Scientist: The target is an addiction module antitoxin from Methylobacterium: MPLETVPWDIVDSLDTPERVALYLEAVLEEGDPALLAAALGDVARAQGMTQIAKETGLSRETLYRTLSDKGNPQLATLMAVLKSLGLKLTVAPVTGAA

The starting antibody Fv is: VH: QVQLQESGPGLVKPSETLSLTCTVSGFSIIKQFMHWVRQAPGKGLEWLGVILADVLIEYNTPFTSRLTISVDTSKNQFSLKLSSVTAADTAVYYCARRRNGVLDHWGQGTLVTVSS VL: EIVLTQSPDFQSVTPKEKVTITCRASQSVSNYLHWYQQKPDQSPKLLIKHASTLESGIPSRFSGSGSGTDFTLTINSLEAEDAATYYCQQSVIRLATFGQGTKLEIK

Co-folded model of the target and the binder:
């Protein structure tokens, strides 16, 4: 079967902290936990799943499963993953149509 | 106030490239999933693709070889190019913002007719 | 690929009737299913988000139900202004796939 185009792989685009932050911020605006879990999985794969597993104390299998669109990471897991990515959880007031 | 406005030529010849721009005001598109959707006359809505800044672009499968979506964050605009058009590409083209899984703001739509 | 199939394609309806439109997904979309109304020469307008949540400003005669693969939009006591085409849309993983539409006309 001829390949007419190369599929876009988000992992290739997540090569700077600024792009990672932009991606996760956009995902957080969706308010969709499954999308957030999958997006964290994308970021973890871009950074190196083995290193994330080491820093969080979770198996790679657990991370792949938990950080997917079918996963539901516990809050402690979410915070550990964010920390290993060099990110922190913050809150801000919701403003109008912006 | 949030506003999306499609612009571009309303008539395109077969085999040429359809080109549209969505100009956005009221919010910055850099952190938002932005979508293109079209509707052929008398037909249903057809999703074309989504863009998030220079990070993510996804296309509906039938369009992957002909469709290019791009963004100009400095102008708060994103654009669509569809190559090798035929009469089947005649449609109203909408840009839309996605939030919480829904397309909550739509442009007014622009009709593009593909005709000799 | 997730396919959304709406039923019926077309329905002629009488004011004050209860009207039911269904949307069936080829795979589970959980509650990530949304409903839009589109009147001629207008952009689609969001009615129901996440299967059952009514969008602000939408009349309470509209309601949505369902989860997984089977979803229903209900209009209790139809009004003449509800003559329009209705679409379901799924939002699993950045996609925005639409059903084929259901057109309601007033008898």
């Amino acid at each position: 079967m001829p390949l007419e185009t190369v599929p876009w792989d988000i992992v290739d685009s997540l090569d700077t902290p600024e792009r990672v932050a932009l991606y996760l911020e956009a995902v957080l605006e969706e308010g969709d936990p499954a999308l957030l879990a999958a997006a964290l999985g994308d970021v973890a794969r871009a950074q190196g799943m083995t290193q994330i597993a080491k820093e969080t104390g979770l198996s790679r299998e657990t991370l792949y499963r938990t950080l997917s669109d079918k996963g539901n990471p516990q809050l402690a897991t979410l915070m550990a993953v964010l920390k290993s990515l060099g990110l922190k959880l913050t809150v801000a007031p919701v403003t109008g149509a912006a | 106030q949030v506003q999306l406005q499609e612009s571009g030529p309303g008539l395109v010849k077969p085999s040429e490239t359809l080109s549209l721009t969505c100009t956005v005001s009221g919010f910055s598109i850099i952190k938002q999933f932005m979508h293109w959707v079209r509707q052929a006359p008398g037909k249903g809505l057809e999703w074309l693709g989504v863009i998030l800044a220079d990070v993510l672009i996804e296309y509906n499968t039938p369009f992957t070889s002909r469709l290019t979506i791009s963004v100009d964050t400095s102008k708060n605009q994103f654009s669509l190019k569809l190559s090798s058009v035929t009469a089947a590409d005649t449609a109203v083209y909408y840009c839309a913002r996605r939030r919480n899984g829904v397309l909550d703001h739509w442009g007014q739509g622009t009709l593009v007719t593909v005709s000799s | 690929e997730i396919v959304l199939t709406q039923s019926p394609d077309f329905q002629s309806v009488t004011p004050k009737e209860k009207v039911t439109i269904t949307c069936r997904a080829s795979q589970s979309v959980s509650n990530y299913l949304h409903w839009y109304q589109q009147k001629p020469d207008q952009s689609p307008k969001l009615l129901i988000k996440h299967a059952s949540t009514l969008e602000s400003g939408i009349p309470s005669r509209f309601s949505g139900s369902g989860s997984g693969t089977d979803f229903t939009l209900t209009i209790n006591s139809l009004e003449a202004e509800d003559a329009a085409t209705y679409y379901c849309q799924q939002s699993v993983i950045r996609l925005a796939t639409f059903g084929q539409g259901t057109k309601l006309e007033i008898k």

Where do they meet?

Colleague: At a mostly helical site, where the target's L22, Y23, A26, V27 and L35 offer hydrophobic surface, alongside basic R19 and acidic E25, E29, E30, D32 and D42. Each chain is numbered sequentially, and residues without a VH or VL label are the target's. All structures and outcomes here are computed predictions, untested by experiment.

Scientist: What does VH Q32->H do?

Colleague: Predicted affinity is about unchanged, so the start remains the running best. Neither side chain holds a steady contact with the target, and VH K31 loses its salt bridge to E25 at no evident cost.

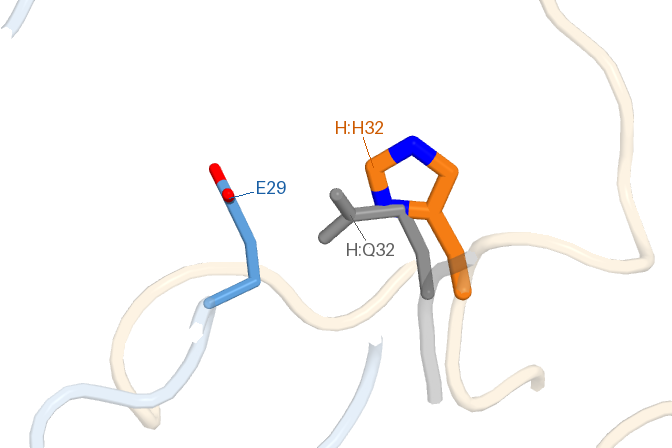
VH Q32->H beside E29, with the old side chain gray, the new one orange and target residues blue. In every panel, a dashed line is a polar contact in that particular model; the discussion ignores those that don't recur across predictions.

Scientist: And VH K31->M + VH V55->E?

Colleague: This mutant is a far poorer predicted binder. Originally VH K31 pairs with E25, and VH V55 rests against R19 and Y23. The mutant has no reliable pose, so contacts cannot apportion the blame.

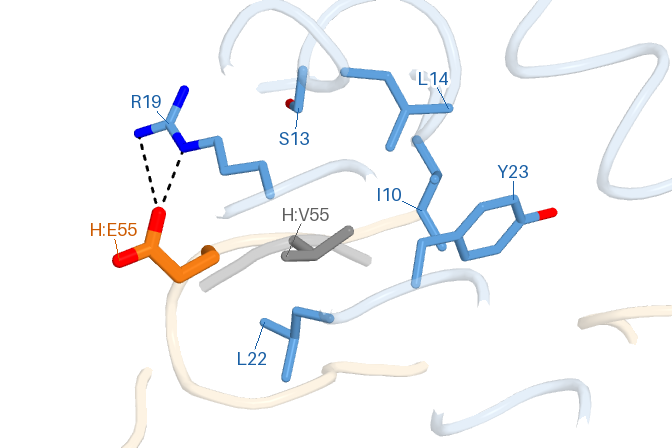
VH V55->E near R19, L22 and Y23.

Scientist: How about VH F33->W + VH L52->F?

Colleague: Predicted affinity decreases sharply. The original pair covers L22, Y23, A26, V27 and E30. Enlarging both may crowd that helix, though the mutant cannot be placed with confidence.

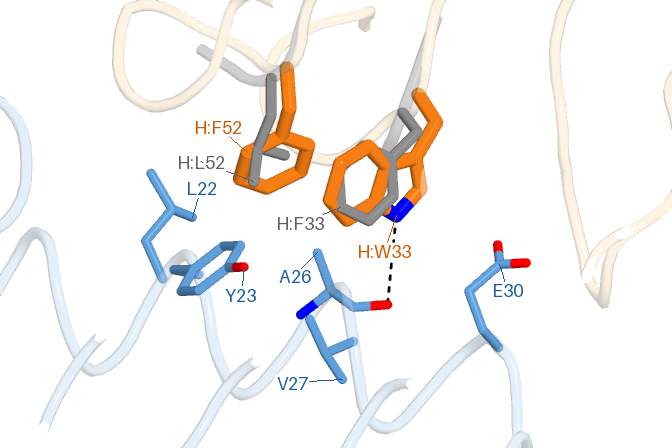
VH F33->W + VH L52->F with L22, Y23, A26, V27 and E30.

Scientist: What happens with VL R94->Y?

Colleague: It outperforms the start in silico and becomes the running best. Tyrosine gives up the salt bridge to D42, keeps a hydrogen bond to Y23 and adds packing against L35. An aromatic ring seems to suit this partly hydrophobic spot better than a charge.

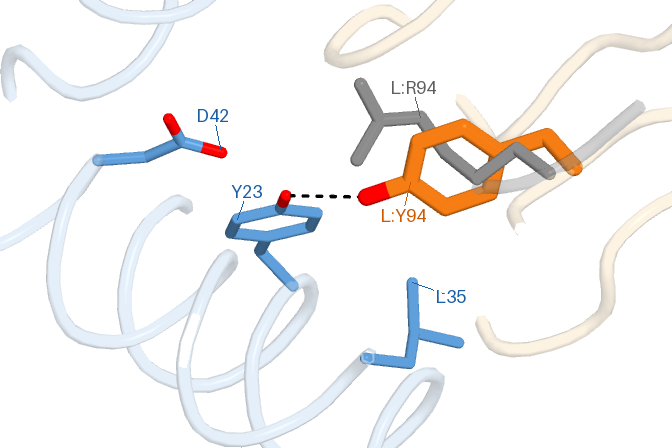
VL R94->Y with Y23, L35 and D42.

Scientist: On that background, what about VH L52->F alone?

Colleague: It is far inferior by the score. Phenylalanine meets L22, Y23 and A26 as leucine does, but VH I30 loses L22 and VH K31 loses E25. The larger ring may displace neighbouring CDR-H1.

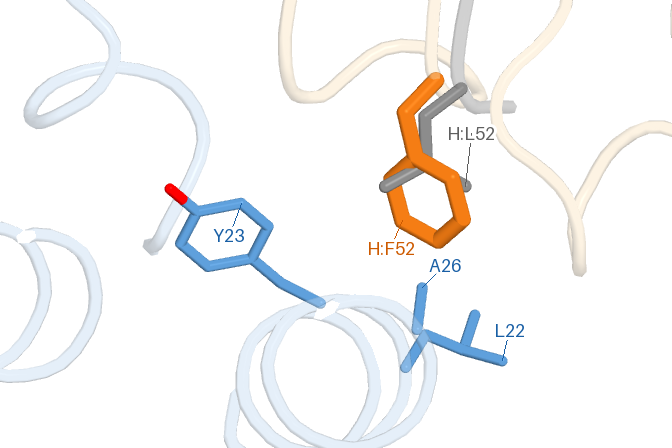
VH L52->F with L22, Y23 and A26.

Scientist: And VH K31->M alone?

Colleague: Predicted affinity decreases steeply. Methionine still touches E25 but cannot form the salt bridge, and VH I30 leaves L22. Charge may matter, although the bridge also disappears harmlessly with VH Q32->H, so its loss is an incomplete explanation.

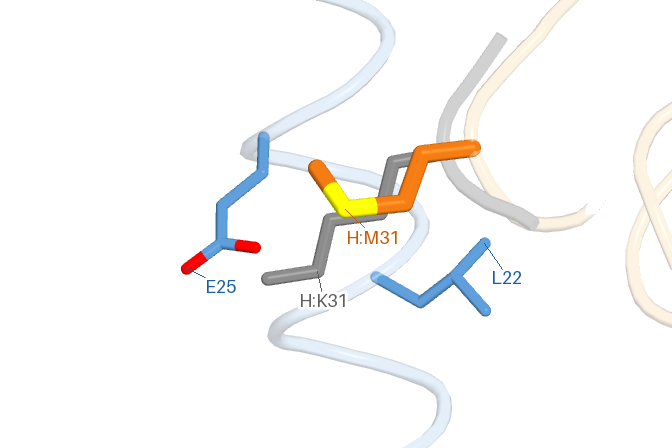
VH K31->M with L22 and E25.

Scientist: What comes of VH R97->Y + VH N100->H?

Colleague: It is roughly level by the score, and the running best stands. VH H100 keeps the backbone hydrogen bond to E30, packs there and bonds to the backbone of E29. Perhaps offsetting this, VH Y97 and VH R99 make no bonds to A98, which both arginines reach beforehand, and VH I30 loses L22.

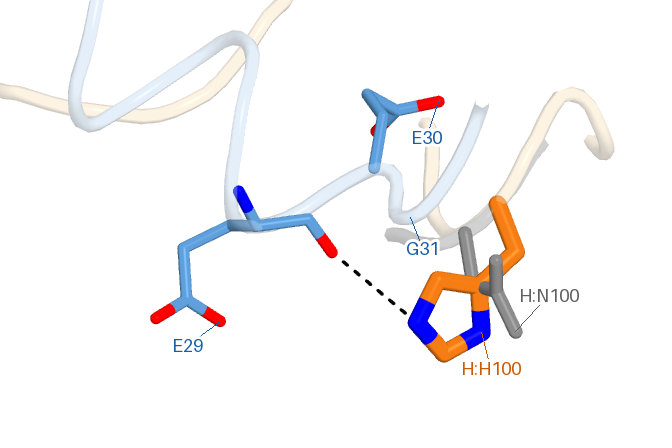
VH N100->H with E29, E30 and G31.

Scientist: How does VH V55->F fare?

Colleague: It underperforms the running best in silico. The ring adds packing on S13 and L22, but VH L52 and VH A53 both lose L22, and VH K31 loses packing on E25. It appears to gain surface at its neighbours' expense.

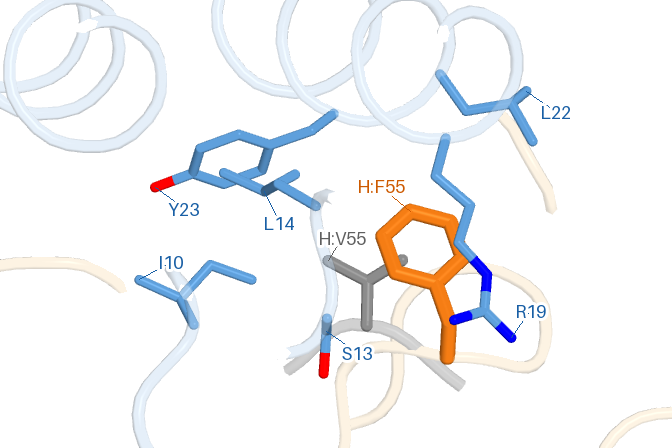
VH V55->F near S13, R19, L22 and Y23.

Scientist: And VH G101->M?

Colleague: Predicted affinity increases, making this the running best. The backbone hydrogen bond to E30 persists, and where glycine has no side chain, methionine lies against E30 and D32. That added surface presumably outweighs the lost bond from VH R99 to A98.

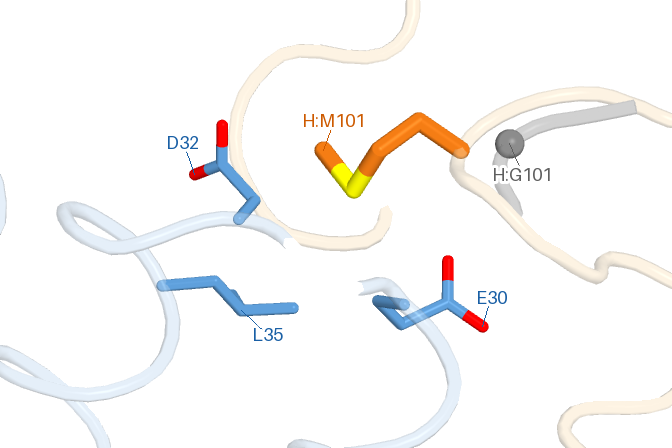
VH G101->M with E30, D32 and L35.

Scientist: What about VH D54->Q?

Colleague: That is a poorer predicted binder. Aspartate forms a salt bridge with R19, whereas neutral glutamine only grazes W8, S13 and R19. VH L52 and VH A53 also lose L22, suggesting that the charge pair helps seat CDR-H2.

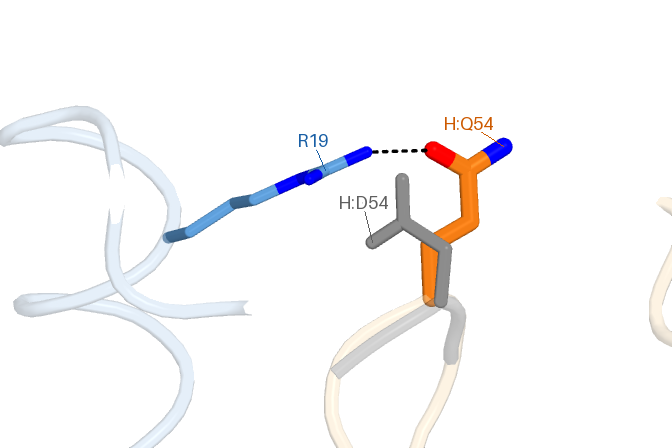
VH D54->Q beside R19.

Scientist: What does VH R98->G do?

Colleague: It underperforms badly in silico, with no trustworthy pose. Arginine both lies against E30 and pairs with its charge. Glycine can do neither, so it probably removes an anchor.

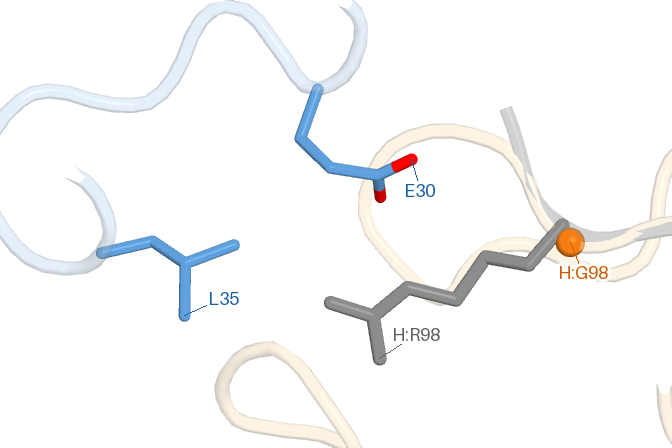
VH R98->G laid onto the earlier design's pose, with E30 and L35.

Scientist: And VH L52->I + VH L56->W?

Colleague: The pair is inferior by the score, and the pose differs. VH I52 merely brushes A26, while VH W56 abandons leucine's contact with I10 for R19, L22 and Y23. Either the altered branching or the added bulk could drive the rearrangement.

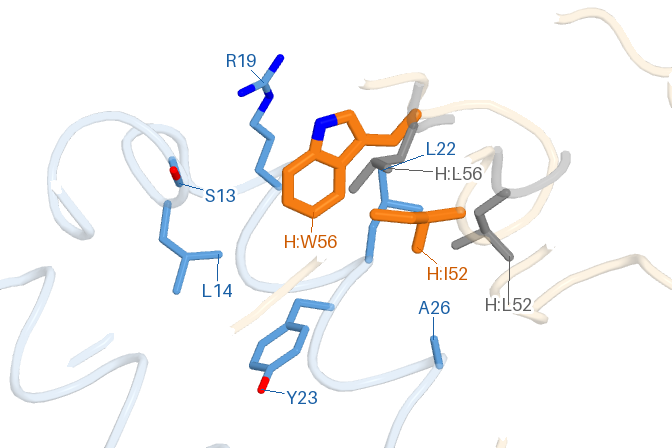
VH L52->I + VH L56->W near R19, L22, Y23 and A26, with the old binder laid onto the new pose.

Scientist: How about VH Q32->H + VH N100->R?

Colleague: This is a better predicted binder, and both mutations join the running best. VH H32 now packs against E29, while VH K31 loses packing on E25. VH R100 skims E29 and E30 as asparagine does, plus V94, and its charge may complement those acids. Histidine alone makes no difference on the starting background, but arginine is never isolated, so the credit stays with the pair.

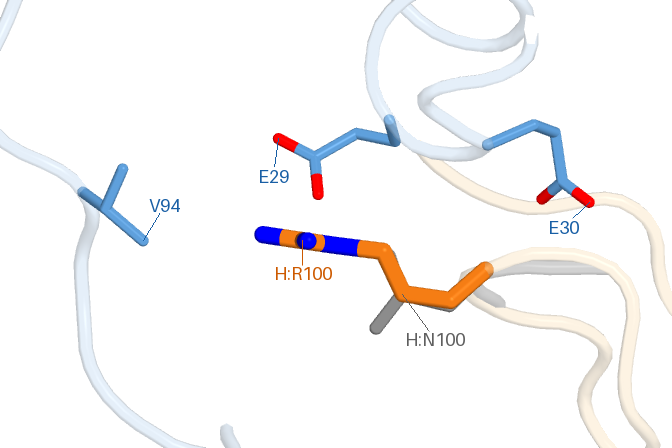
VH N100->R with E29, E30 and V94.

Scientist: What happens with VH R98->N?

Colleague: Predicted affinity decreases greatly. Asparagine offers E30 a hydrogen bond in place of packing and a salt bridge, while VH H32 loses E29 and VL Y94 loses Y23. Taken with the glycine mutant, this suggests a need for length and positive charge.

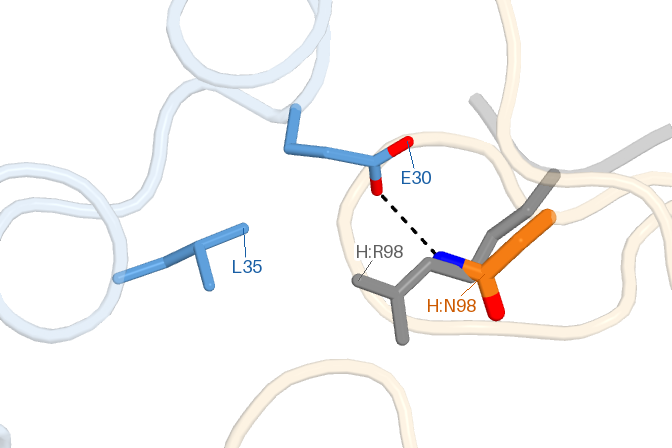
VH R98->N with E30 and L35.

Scientist: And VH R97->M + VH R99->G?

Colleague: It is a much poorer predicted binder. VH M97 loses arginine's faint contacts with A97 and A98, and VH G99 trades the E29 salt bridge for a glancing touch on E30. The pose shifts, and CDR-H2 loses W8. Reduced positive charge or a looser loop could be responsible, but the mutations cannot be separated.

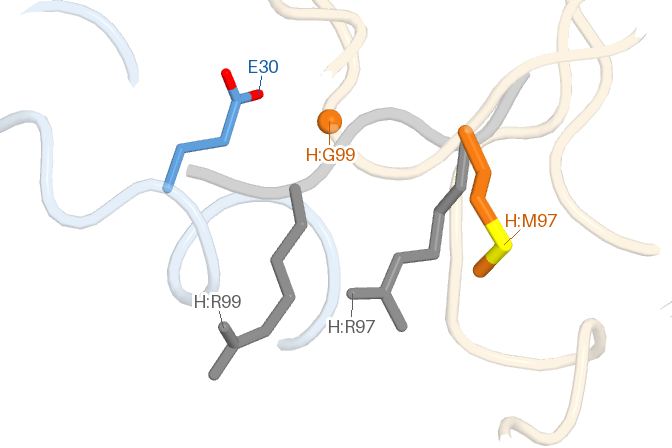
VH R97->M + VH R99->G near E30, with the old binder laid onto the new pose.

Scientist: What comes of VH R100->D + VL Y94->H?

Colleague: In silico it underperforms the running best. VH D100 gains a backbone hydrogen bond to E30 but brings negative charge near acids. VL H94 hardly reaches Y23 and L35, where tyrosine packs. Either change could contribute.

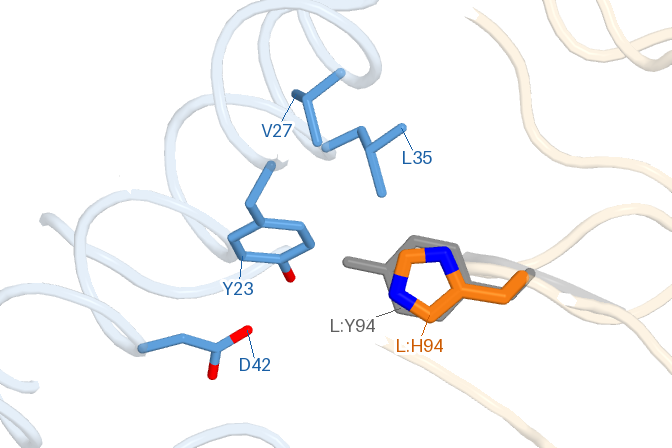
VL Y94->H with Y23, V27, L35 and D42.

Scientist: How does VH V55->L + VH R100->G fare?

Colleague: By the score it is far inferior. Leucine enlarges the side chain against R19 and Y23, and glycine removes a charge near E29 and E30. Without a dependable pose, the cause stays open.

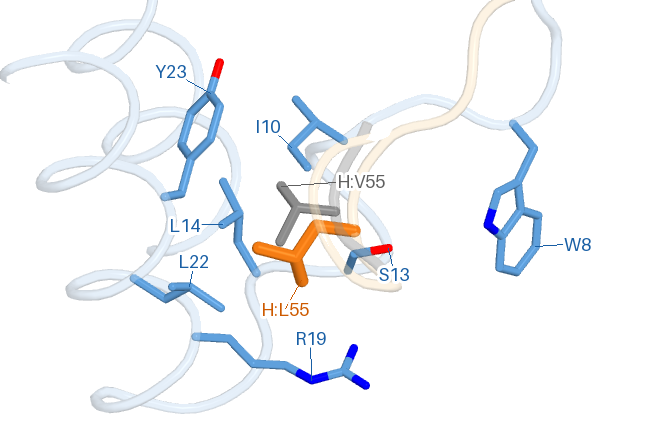
VH V55->L near W8, S13, R19 and Y23.

Scientist: Which design is best overall?

Colleague: The one carrying VH Q32->H + VH N100->R + VH G101->M + VL R94->Y, a far better predicted binder than the start, with a confidently modelled interface: VH: QVQLQESGPGLVKPSETLSLTCTVSGFSIIKHFMHWVRQAPGKGLEWLGVILADVLIEYNTPFTSRLTISVDTSKNQFSLKLSSVTAADTAVYYCARRRRMVLDHWGQGTLVTVSS VL: EIVLTQSPDFQSVTPKEKVTITCRASQSVSNYLHWYQQKPDQSPKLLIKHASTLESGIPSRFSGSGSGTDFTLTINSLEAEDAATYYCQQSVIYLATFGQGTKLEIK

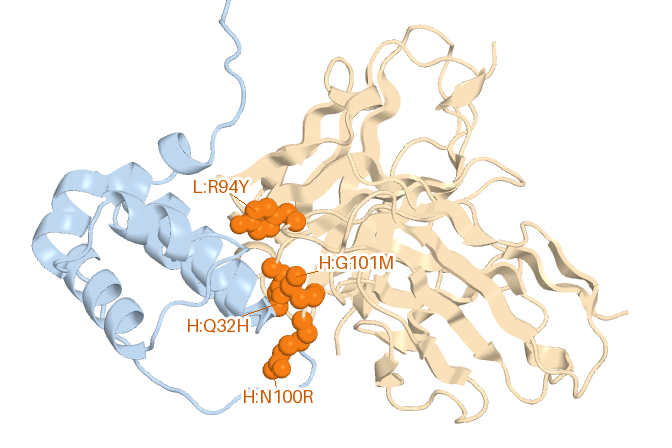
The whole final complex, target pale blue and binder pale orange, with side chains that differ from the start as orange spheres.

Scientist: So what does this target want from a binder?

Colleague: The predictions favor closely fitted hydrophobic residues flanked by complementary charges. VH F33, VH L52 and VH V55 cover the helix around L22, Y23 and A26, and VL Y94 supplies a hydrogen-bonding ring at Y23 and L35. Acidic VH D54 pairs with R19, while long, basic VH R98 and VH R99 pair with E30 and E29. VH M101 adds packing at E30 and D32, VH H32 and VH R100 are favored together near E29, and VH K31 is preferred over methionine.

They disfavor extra bulk at VH L52 or VH V55, neutralizing VH D54, and replacing VH R98 with a short, uncharged residue.